A nanobody against Na(+)-translocating NADH-quinone reductase subunit F

Target, Na(+)-translocating NADH-quinone reductase subunit F from Flavobacteriales (possibly one domain of it): MEPLSQQDLHHLAMNHVGKELEKQGFEFIAINSQLKKHPQFVCVDKPTNTLHFVMVQAVTYPDNPADYDVLFMETFINHAKGKKAKVLFAGVGFANAEDFEKPILKNQDYILHYEGIKEIL
Binder, the starting nanobody: QVQLVESGGSLVQPGGSLRLSCAASGRTFILIKMGWFRQAPGKEREFVAAINWRSGSTNYADSAKGRFTLSRDNTKNTVYLQMNSLKPDDTAVYYCAATFHDSLIPSEGGYMYWGQGTQVTVSS

The predicted pose of the binder on its target:
Amino acid sequence: MEPLSQQDLHHLAMNHVGKELEKQGFEFIAINSQLKKHPQFVCVDKPTNTLHFVMVQAVTYPDNPADYDVLFMETFINHAKGKKAKVLFAGVGFANAEDFEKPILKNQDYILHYEGIKEIL
Amino acid sequence: QVQLVESGGSLVQPGGSLRLSCAASGRTFILIKMGWFRQAPGKEREFVAAINWRSGSTNYADSAKGRFTLSRDNTKNTVYLQMNSLKPDDTAVYYCAATFHDSLIPSEGGYMYWGQGTQVTVSS
Repeated sequence: MEPLSQQDLHHLAMNHVGKELEKQGFEFIAINSQLKKHPQFVCVDKPTNTLHFVMVQAVTYPDNPADYDVLFMETFINHAKGKKAKVLFAGVGFANAEDFEKPILKNQDYILHYEGIKEIL
Repeated sequence: QVQLVESGGSLVQPGGSLRLSCAASGRTFILIKMGWFRQAPGKEREFVAAINWRSGSTNYADSAKGRFTLSRDNTKNTVYLQMNSLKPDDTAVYYCAATFHDSLIPSEGGYMYWGQGTQVTVSS
């Protein structure tokens, strides 16, 4: 059985975050699902029409999904300010449901840890 | 932002055929992959088949290979599941699903949008 790739985990994370964004009333303008393409979502808050750039991170145990590259994020925040956009961050953690030290396999259950969307800017 | 509506489920005899349809509406420009899952009473929802919206490439569960064919109509934002040689074990509610990426993850977590389901019953 093949392990889930980082791109696969990224897609799972984006599905999860995307569902939450829709539930919160965001409208998608653009989506970048390829690994290391940023932002993962460009969306607007319908009540205010405020542009939001959403950064999604997928990590596996023992990495902390809340820990992002601070230098990269700072560069991205400066770009977002030029576009008058808010910046949101969503980290999603994954683990093998049977043994945290093993890779997550395709067609296998996994544990998903998610603490919600954080406003960065 | 996307709505999926299935149709075509019915009662059919063993060995028979049935074609399911799933029409997508709304902001369909974000969709990359569409597919079908099914759920028999008392069982977990399971993957049946998926098609890449752009390339037309298909992927089938082992239980569907050789009997089911997934196709799309580019002009109608619709996918079809042609089911042949139906068996009582194919009895289930069939769900259309879609998402904005082309991963080959066969689980529910790989799909963002879901239809309401259409009942297929195979009984003599």

Every structure and every binding outcome described here is a computational prediction, not a measurement. Residues are numbered sequentially along each chain, not by an antibody scheme.

The site on the target has two characters. Its helices offer Asp8, His11, Leu12, Met14, Asn15, Gly18, Lys19 and Glu22, a mix of polar and greasy side chains. Its strands add Glu27 and a hydrophobic patch that includes Phe28, Ile31 and Phe41.

In the starting model, the binder's Gln1 and Arg27 hold the strand edge, with Arg27 forming a salt bridge to target Glu27. The long CDR3 does most of the rest: Phe100 packs on Met14, Ile31 and Phe41, His101 reaches His11 and Asn15, Ile105 covers Asp8 and Leu12, and Tyr113 meets Glu22. Each design below is compared with the running best, which at first is this nanobody.

Design 1. Note on Asp102→Glu + Tyr111→Leu + Tyr113→Gln: predicted binding goes down, by a large margin. In the running best, Tyr113 hydrogen-bonds to and packs against target Glu22, Tyr111 only brushes Asn15 and Lys19, and Asp102 has no steady contact. The variant has no reliable predicted placement. Gln113 is polar but has no aromatic ring, which may cost the packing on Glu22.

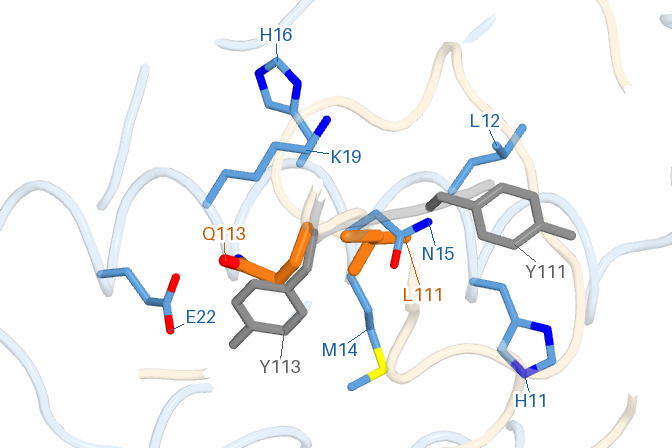
Tyr111→Leu + Tyr113→Gln laid onto the earlier design's pose, old side chains gray and new ones orange, with target His11, Leu12, Met14, Asn15, His16, Lys19 and Glu22 in blue. In every panel, a dashed line is a polar contact in that particular model; the discussion ignores those that don't recur across predictions.

Design 2. Entry for Phe100→Gln + His101→Asn + Tyr111→Asp; relative to the running best, predicted binding deteriorates badly. Phe100 had been packing on target Met14, Ile31 and Phe41, while His101 packed on His11 and hydrogen-bonded to Asn15. The model cannot place the variant with confidence. Polar Gln100 is probably a poor substitute for an aromatic ring among hydrophobic neighbors.

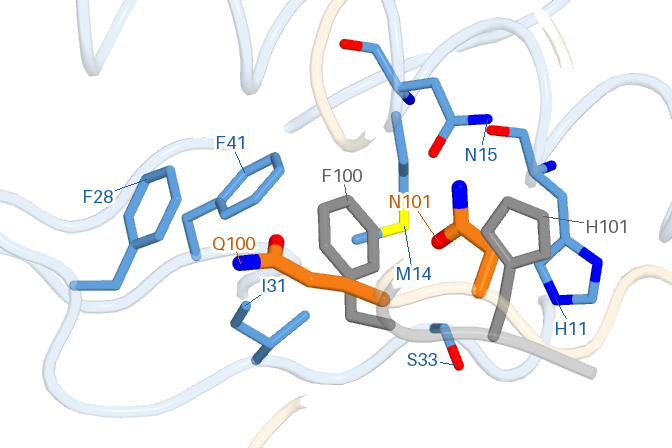
Phe100→Gln + His101→Asn laid onto the earlier design's pose, with target His11, Met14, Asn15, Phe28, Ile31, Ser33 and Phe41.

Design 3. Affinity for the target after Phe29→His + Pro106→Tyr + Gly110→Glu: predicted to be reduced. The pose survives. Glu110 keeps the backbone hydrogen bond to target Asn15 and adds packing on Leu12, but the binder's Ile105 loses its own hold on Leu12. Tyr106 has a weaker contact with Asn107 than Pro106 had, and residue 29 stays peripheral. A charged Glu is perhaps an unfavorable partner for greasy Leu12.

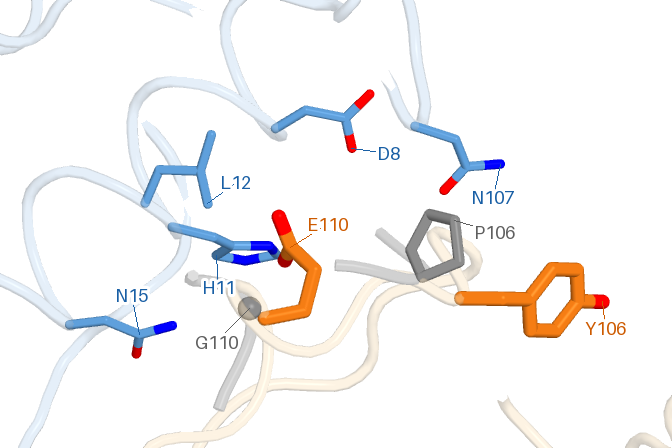
Pro106→Tyr + Gly110→Glu, with target Asp8, His11, Leu12, Asn15 and Asn107.

Design 4. For binding to the target, Asp102→Ser + Ser103→Arg + Pro106→Tyr is predicted to be strongly detrimental. Ser103 had packed on target His11 and Pro106 on Asn107; now no trustworthy pose emerges. Tyr106 was tolerated well enough to give a pose in design 3, so suspicion falls on the other two. Arg103 is far larger than Ser and may crowd the helix, though nothing here isolates it.

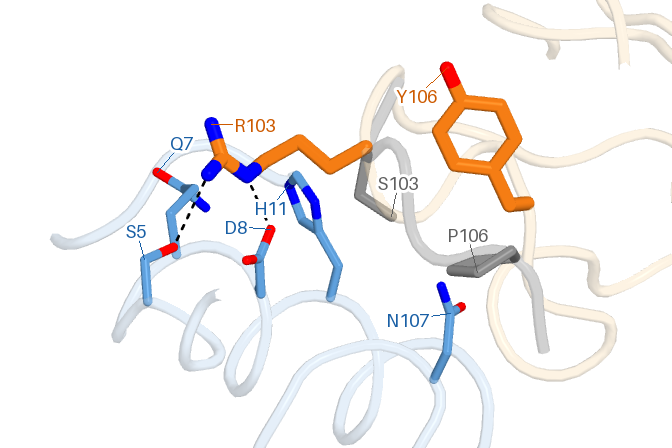
Ser103→Arg + Pro106→Tyr, with target Ser5, Gln7, Asp8, His11 and Asn107.

Design 5. The affinity of the Ile30→Thr + Ile105→Val + Tyr113→Asn variant, set against the running best, is predicted to come out far behind. The mutated residues had packed on target Ile31 (Ile30), on Asp8 and Leu12 (Ile105), and on Glu22 (Tyr113, which also hydrogen-bonds there). The predicted placement is not dependable. Asn113, like Gln113 in design 1, lacks the aromatic ring, a plausible shared weakness.

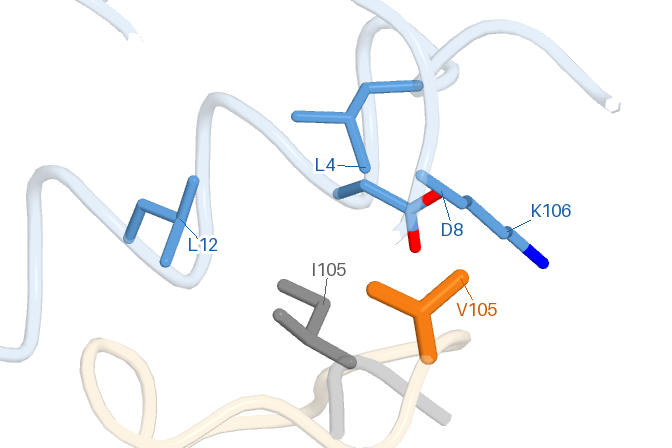
Ile105→Val laid onto the earlier design's pose, with target Leu4, Asp8, Leu12 and Lys106.

Design 6. Effect of Phe29→Ser + Phe100→Tyr + His101→Phe on target engagement: predicted to be greatly reduced relative to the running best. Phe29 had only grazed target Phe28 and Ile29, whereas Phe100 and His101 were central contacts. No pose can be trusted for the variant. Tyr100 keeps an aromatic ring and Phe101 is still aromatic, so the contacts do not explain so large a loss.

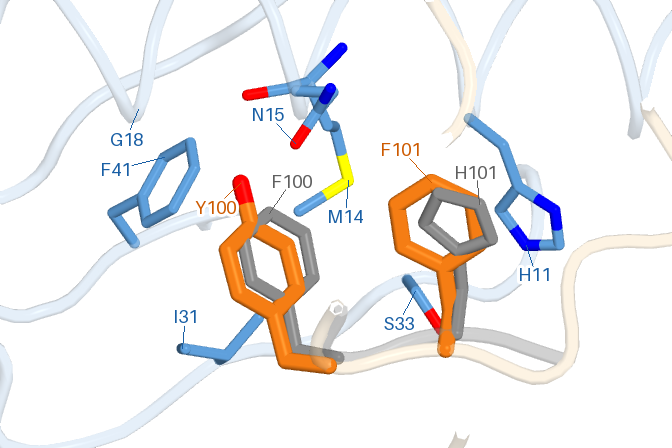
Phe100→Tyr + His101→Phe, with target His11, Met14, Asn15, Gly18, Ile31, Ser33 and Phe41.

Design 7. Note on Ile105→Gly + Pro106→Phe + Tyr111→Ser: predicted binding goes down sharply. Ile105 had packed on target Asp8 and Leu12, Pro106 on Asn107, and Tyr111 had made slight contact with Asn15 and Lys19. The model again finds no convincing placement. Gly105 has no side chain to cover Leu12, which probably contributes.

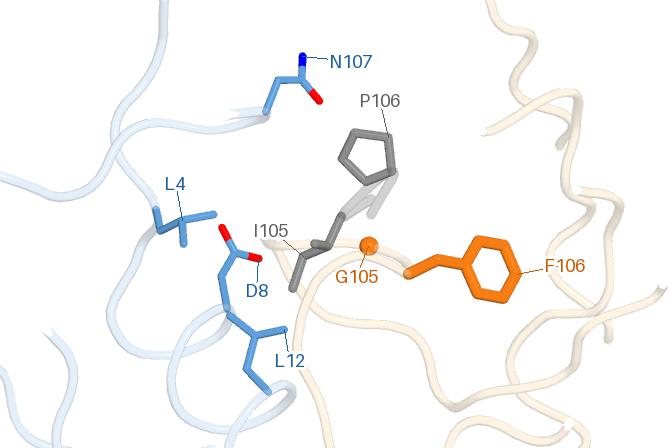
Ile105→Gly + Pro106→Phe laid onto the earlier design's pose, with target Asp8, Leu4, Leu12 and Asn107.

Design 8. Entry for Arg27→Asn + Phe100→Trp + His101→Asn; relative to the running best, predicted binding deteriorates. Asn27 keeps the hydrogen bond to the backbone of target Phe28 but loses the salt bridge and packing with Glu27. Trp100 packs on Gly18, Phe28, Ile31 and Phe41, leaving Met14, while Asn101 retains both of His101's contacts. Hydrogen bonds from Thr99 and Gly110 to Asn15 disappear. Losing the positive charge opposite Glu27 is a likely part of the cost.

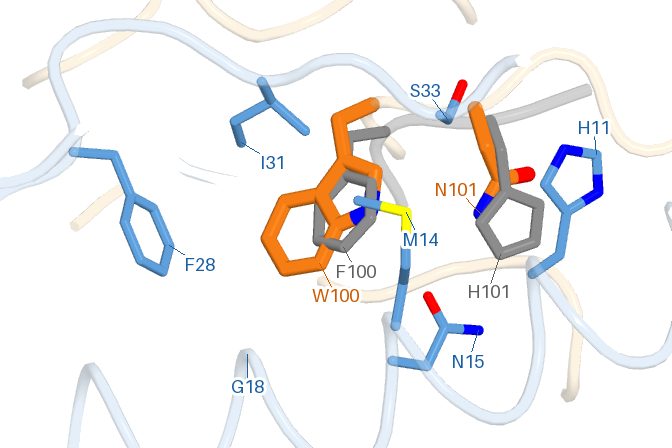
Phe100→Trp + His101→Asn, with target His11, Met14, Asn15, Gly18, Phe28, Ile31 and Ser33.

Design 9. Affinity for the target after Trp53→Leu + His101→Phe + Gly110→Ile: predicted to be improved, so this becomes the running best. Phe101 packs on target His11, Met14, Asn15 and Ser33, and Ile110 packs on His11 and Leu12. Gly110's backbone bond to Asn15 is lost, but the backbone of Tyr111 now makes one. Position 53 has no steady contact before or after. The added hydrophobic surface against Met14 and Leu12 probably helps, although the three mutations are not separated.

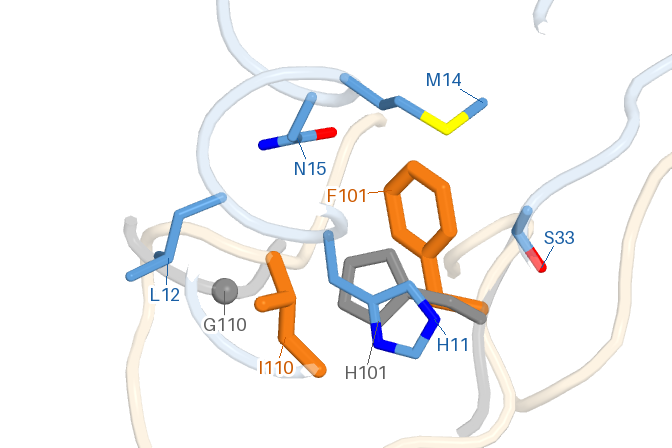
His101→Phe + Gly110→Ile, with target His11, Leu12, Met14, Asn15 and Ser33.

Design 10. For binding to the target, Phe101→Lys + Ser107→Tyr + Glu108→Thr is predicted to be strongly detrimental. Phe101 had its broad packing on target His11, Met14, Asn15 and Ser33; Ser107 and Glu108 made only marginal contacts. The variant yields no reliable pose. A charged, flexible Lys is likely a poor replacement for an aromatic ring beside Met14.

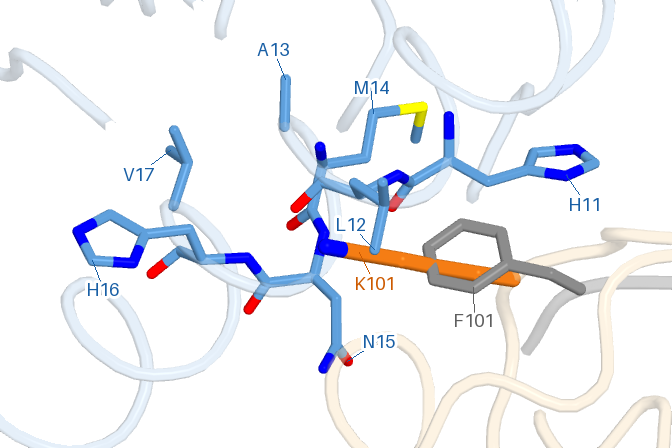
Phe101→Lys laid onto the earlier design's pose, with target His11, Leu12, Ala13, Met14, Asn15, His16 and Val17.

Design 11. The affinity of the Phe100→Trp + Pro106→Ser + Met112→Ile variant, set against the running best, is predicted to come out far behind. Phe100 now packs on target Phe28, Ile31 and Phe41, and Met112 on Gly18, Lys19, Glu22 and Phe28; Pro106 contributes little. Confidence in the new pose is lacking. Trp100 did find a place in design 8, so the contacts do not show which mutation is at fault.

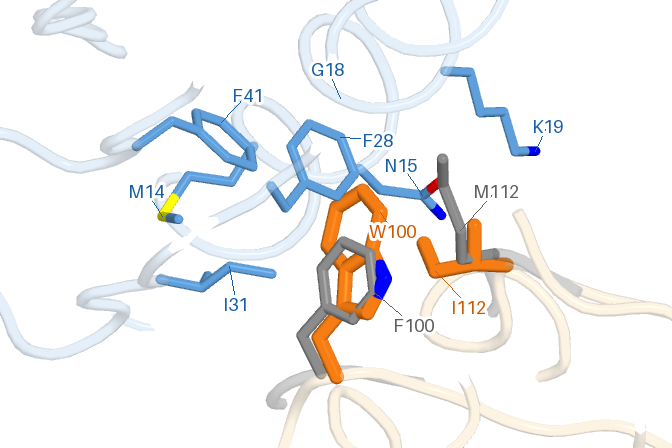
Phe100→Trp + Met112→Ile, with target Met14, Asn15, Gly18, Lys19, Phe28, Ile31 and Phe41.

Design 12. Effect of Ile30→Ala + Ile105→Val + Tyr111→Phe on target engagement: predicted to be greatly reduced relative to the running best. Here a pose exists to inspect. Ala30 touches nothing steadily, and Val105 keeps target Asp8 but gives up Leu12 and Lys106. Phe111 holds its backbone bond to Asn15 and gains one to Lys19, yet Phe100 loses Phe41 and Met112 loses Lys19 and Glu22. Smaller side chains at 30 and 105 probably leave the surface less well covered.

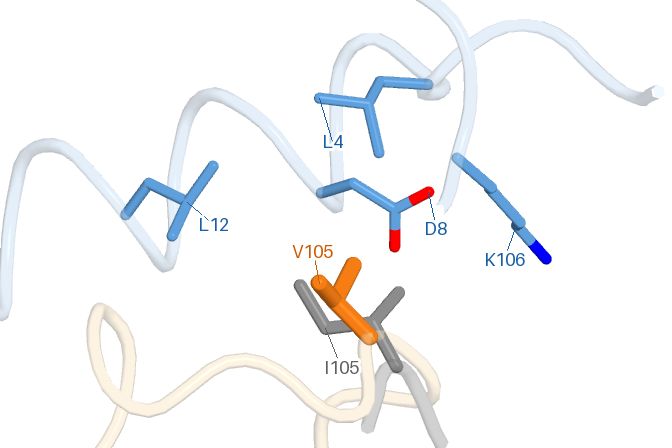
Ile105→Val, with target Leu4, Asp8, Leu12 and Lys106.

Design 13. Note on Arg27→Glu + Ser107→Arg + Tyr113→Phe: predicted binding goes down, again by a wide margin. Arg27 had paired with target Glu27, and Tyr113 had hydrogen-bonded to Glu22; Ser107 barely met Leu12. The pose is not credible. Glu27 on the binder would face Glu27 on the target, and like charges repel, a probable reason for the loss.

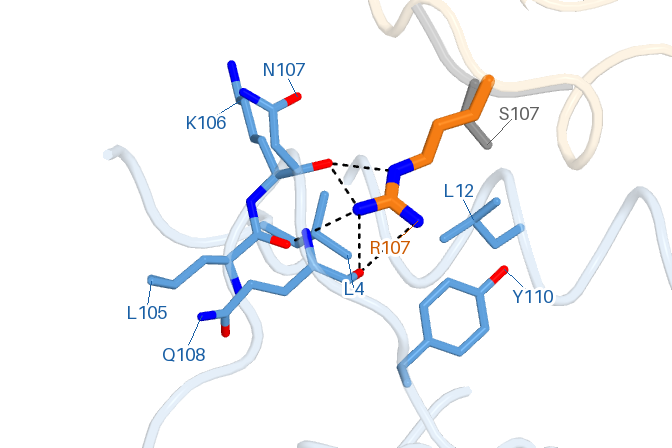
Ser107→Arg, with target Leu4, Leu12, Leu105, Lys106, Asn107, Gln108 and Tyr110.

Design 14. Entry for Phe100→Tyr + Gly109→Asp + Met112→Thr; relative to the running best, predicted binding improves, and these mutations are carried forward. Tyr100 keeps the packing on target Phe28, Ile31 and Phe41. Asp109 retains the backbone bond to Asn15 and adds a hydrogen bond to Tyr110. Thr112 gives up Gly18, Glu22 and Phe28 but hydrogen-bonds to Asn15 and still packs on Lys19. Polar side chains near polar partners may account for the gain, which the three share.

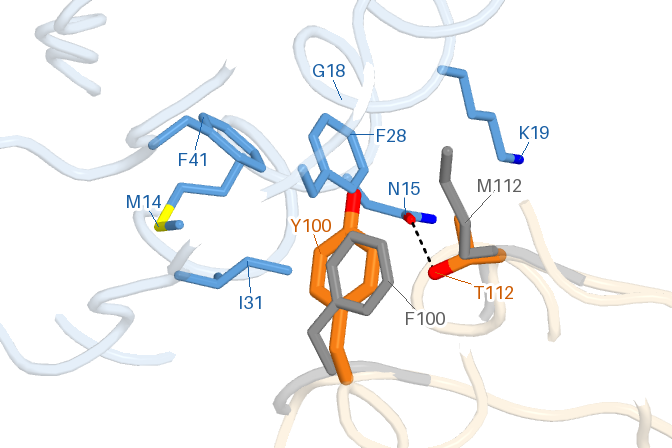
Phe100→Tyr + Met112→Thr, with target Met14, Asn15, Gly18, Lys19, Phe28, Ile31 and Phe41.

Design 15. Affinity for the target after Leu104→Gly + Ile105→Leu + Pro106→Arg: predicted to be improved, giving a new running best. Ile105 had been packing on target Asp8 alone; Leu105 packs on Leu4, Asp8, Leu12 and Lys106. Positions 104 and 106 have no steady contact before or after. Leu is as hydrophobic as Ile but differently branched, which may suit this surface better, though the other two mutations could also matter.

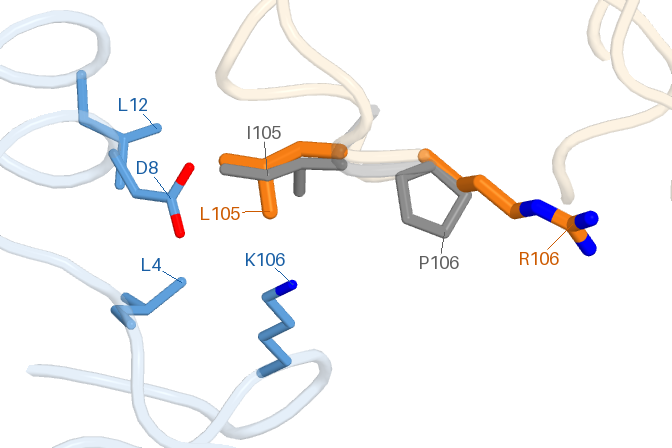
Ile105→Leu + Pro106→Arg, with target Leu4, Asp8, Leu12 and Lys106.

Design 16. For binding to the target, Tyr100→Phe + Phe101→Lys + Ser103→Ile is predicted to be strongly detrimental. Tyr100 had packed on target Phe28, Ile31 and Phe41, Phe101 on His11, Met14, Asn15 and Ser33, and Ser103 had lightly touched Asp8 and His11. No firm placement results. Lys101 also accompanied the loss in design 10, and its charge is again a likely problem beside Met14.

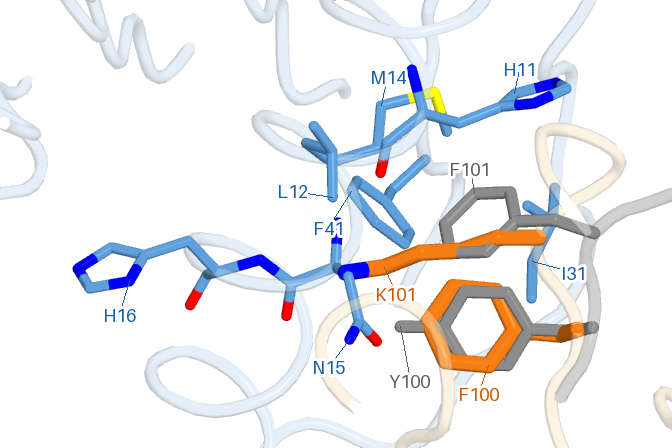
Tyr100→Phe + Phe101→Lys laid onto the earlier design's pose, with target His11, Leu12, Met14, Asn15, His16, Ile31 and Phe41.

Design 17. The affinity of the Arg27→Glu + Ser103→Gly + Tyr113→Asn variant, set against the running best, is predicted to come out far behind. The salt bridge to target Glu27 and Tyr113's contacts with Glu22 are both at stake, while Ser103 matters less by contact. The model offers no dependable pose. As in design 13, reversing the charge at binder position 27 probably sets it against Glu27.

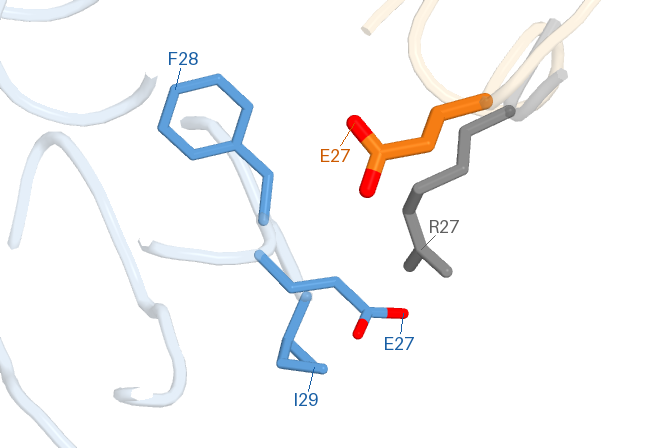
Arg27→Glu, with target Glu27, Phe28 and Ile29.

The overall best is therefore design 15, which carries the mutations of designs 9, 14 and 15 together and is predicted to bind far better than the starting nanobody.
Final design: QVQLVESGGSLVQPGGSLRLSCAASGRTFILIKMGWFRQAPGKEREFVAAINLRSGSTNYADSAKGRFTLSRDNTKNTVYLQMNSLKPDDTAVYYCAATYFDSGLRSEDIYTYWGQGTQVTVSS

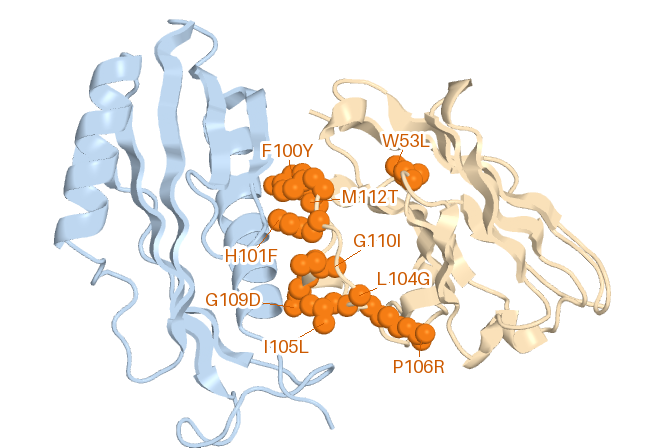
The whole final complex, target pale blue and binder pale orange, with the side chains that differ from the start shown as orange spheres.

What this target wants from a binder, as far as the predictions go, is a charged anchor at the strand edge and a well-packed CDR3 along the helix. At position 27 they favor Arg opposite the target's Glu27; Asn and Glu appear only in losing designs. At 113 they favor Tyr against Glu22, since Gln, Asn and Phe all accompany large losses.

At 100, an aromatic residue suits Phe28, Ile31 and Phe41. Tyr is in the final design, while Gln and Trp appear only in losing ones. At 101, Phe packs well beside Met14, and Lys is best avoided. At 105, Leu covers Leu4 and Leu12, where Val and Gly fare poorly. At 110, Ile on Leu12 looks preferable to Glu. Asp109 and Thr112 supply hydrogen bonds to Tyr110 and Asn15.

These lessons keep some doubt, because the mutations always came in threes. Phe101 and Tyr100 also sat in the failed design 6, so neither is sufficient alone. The roles of Leu53, Gly104 and Arg106, which make no steady contact, remain unexplained.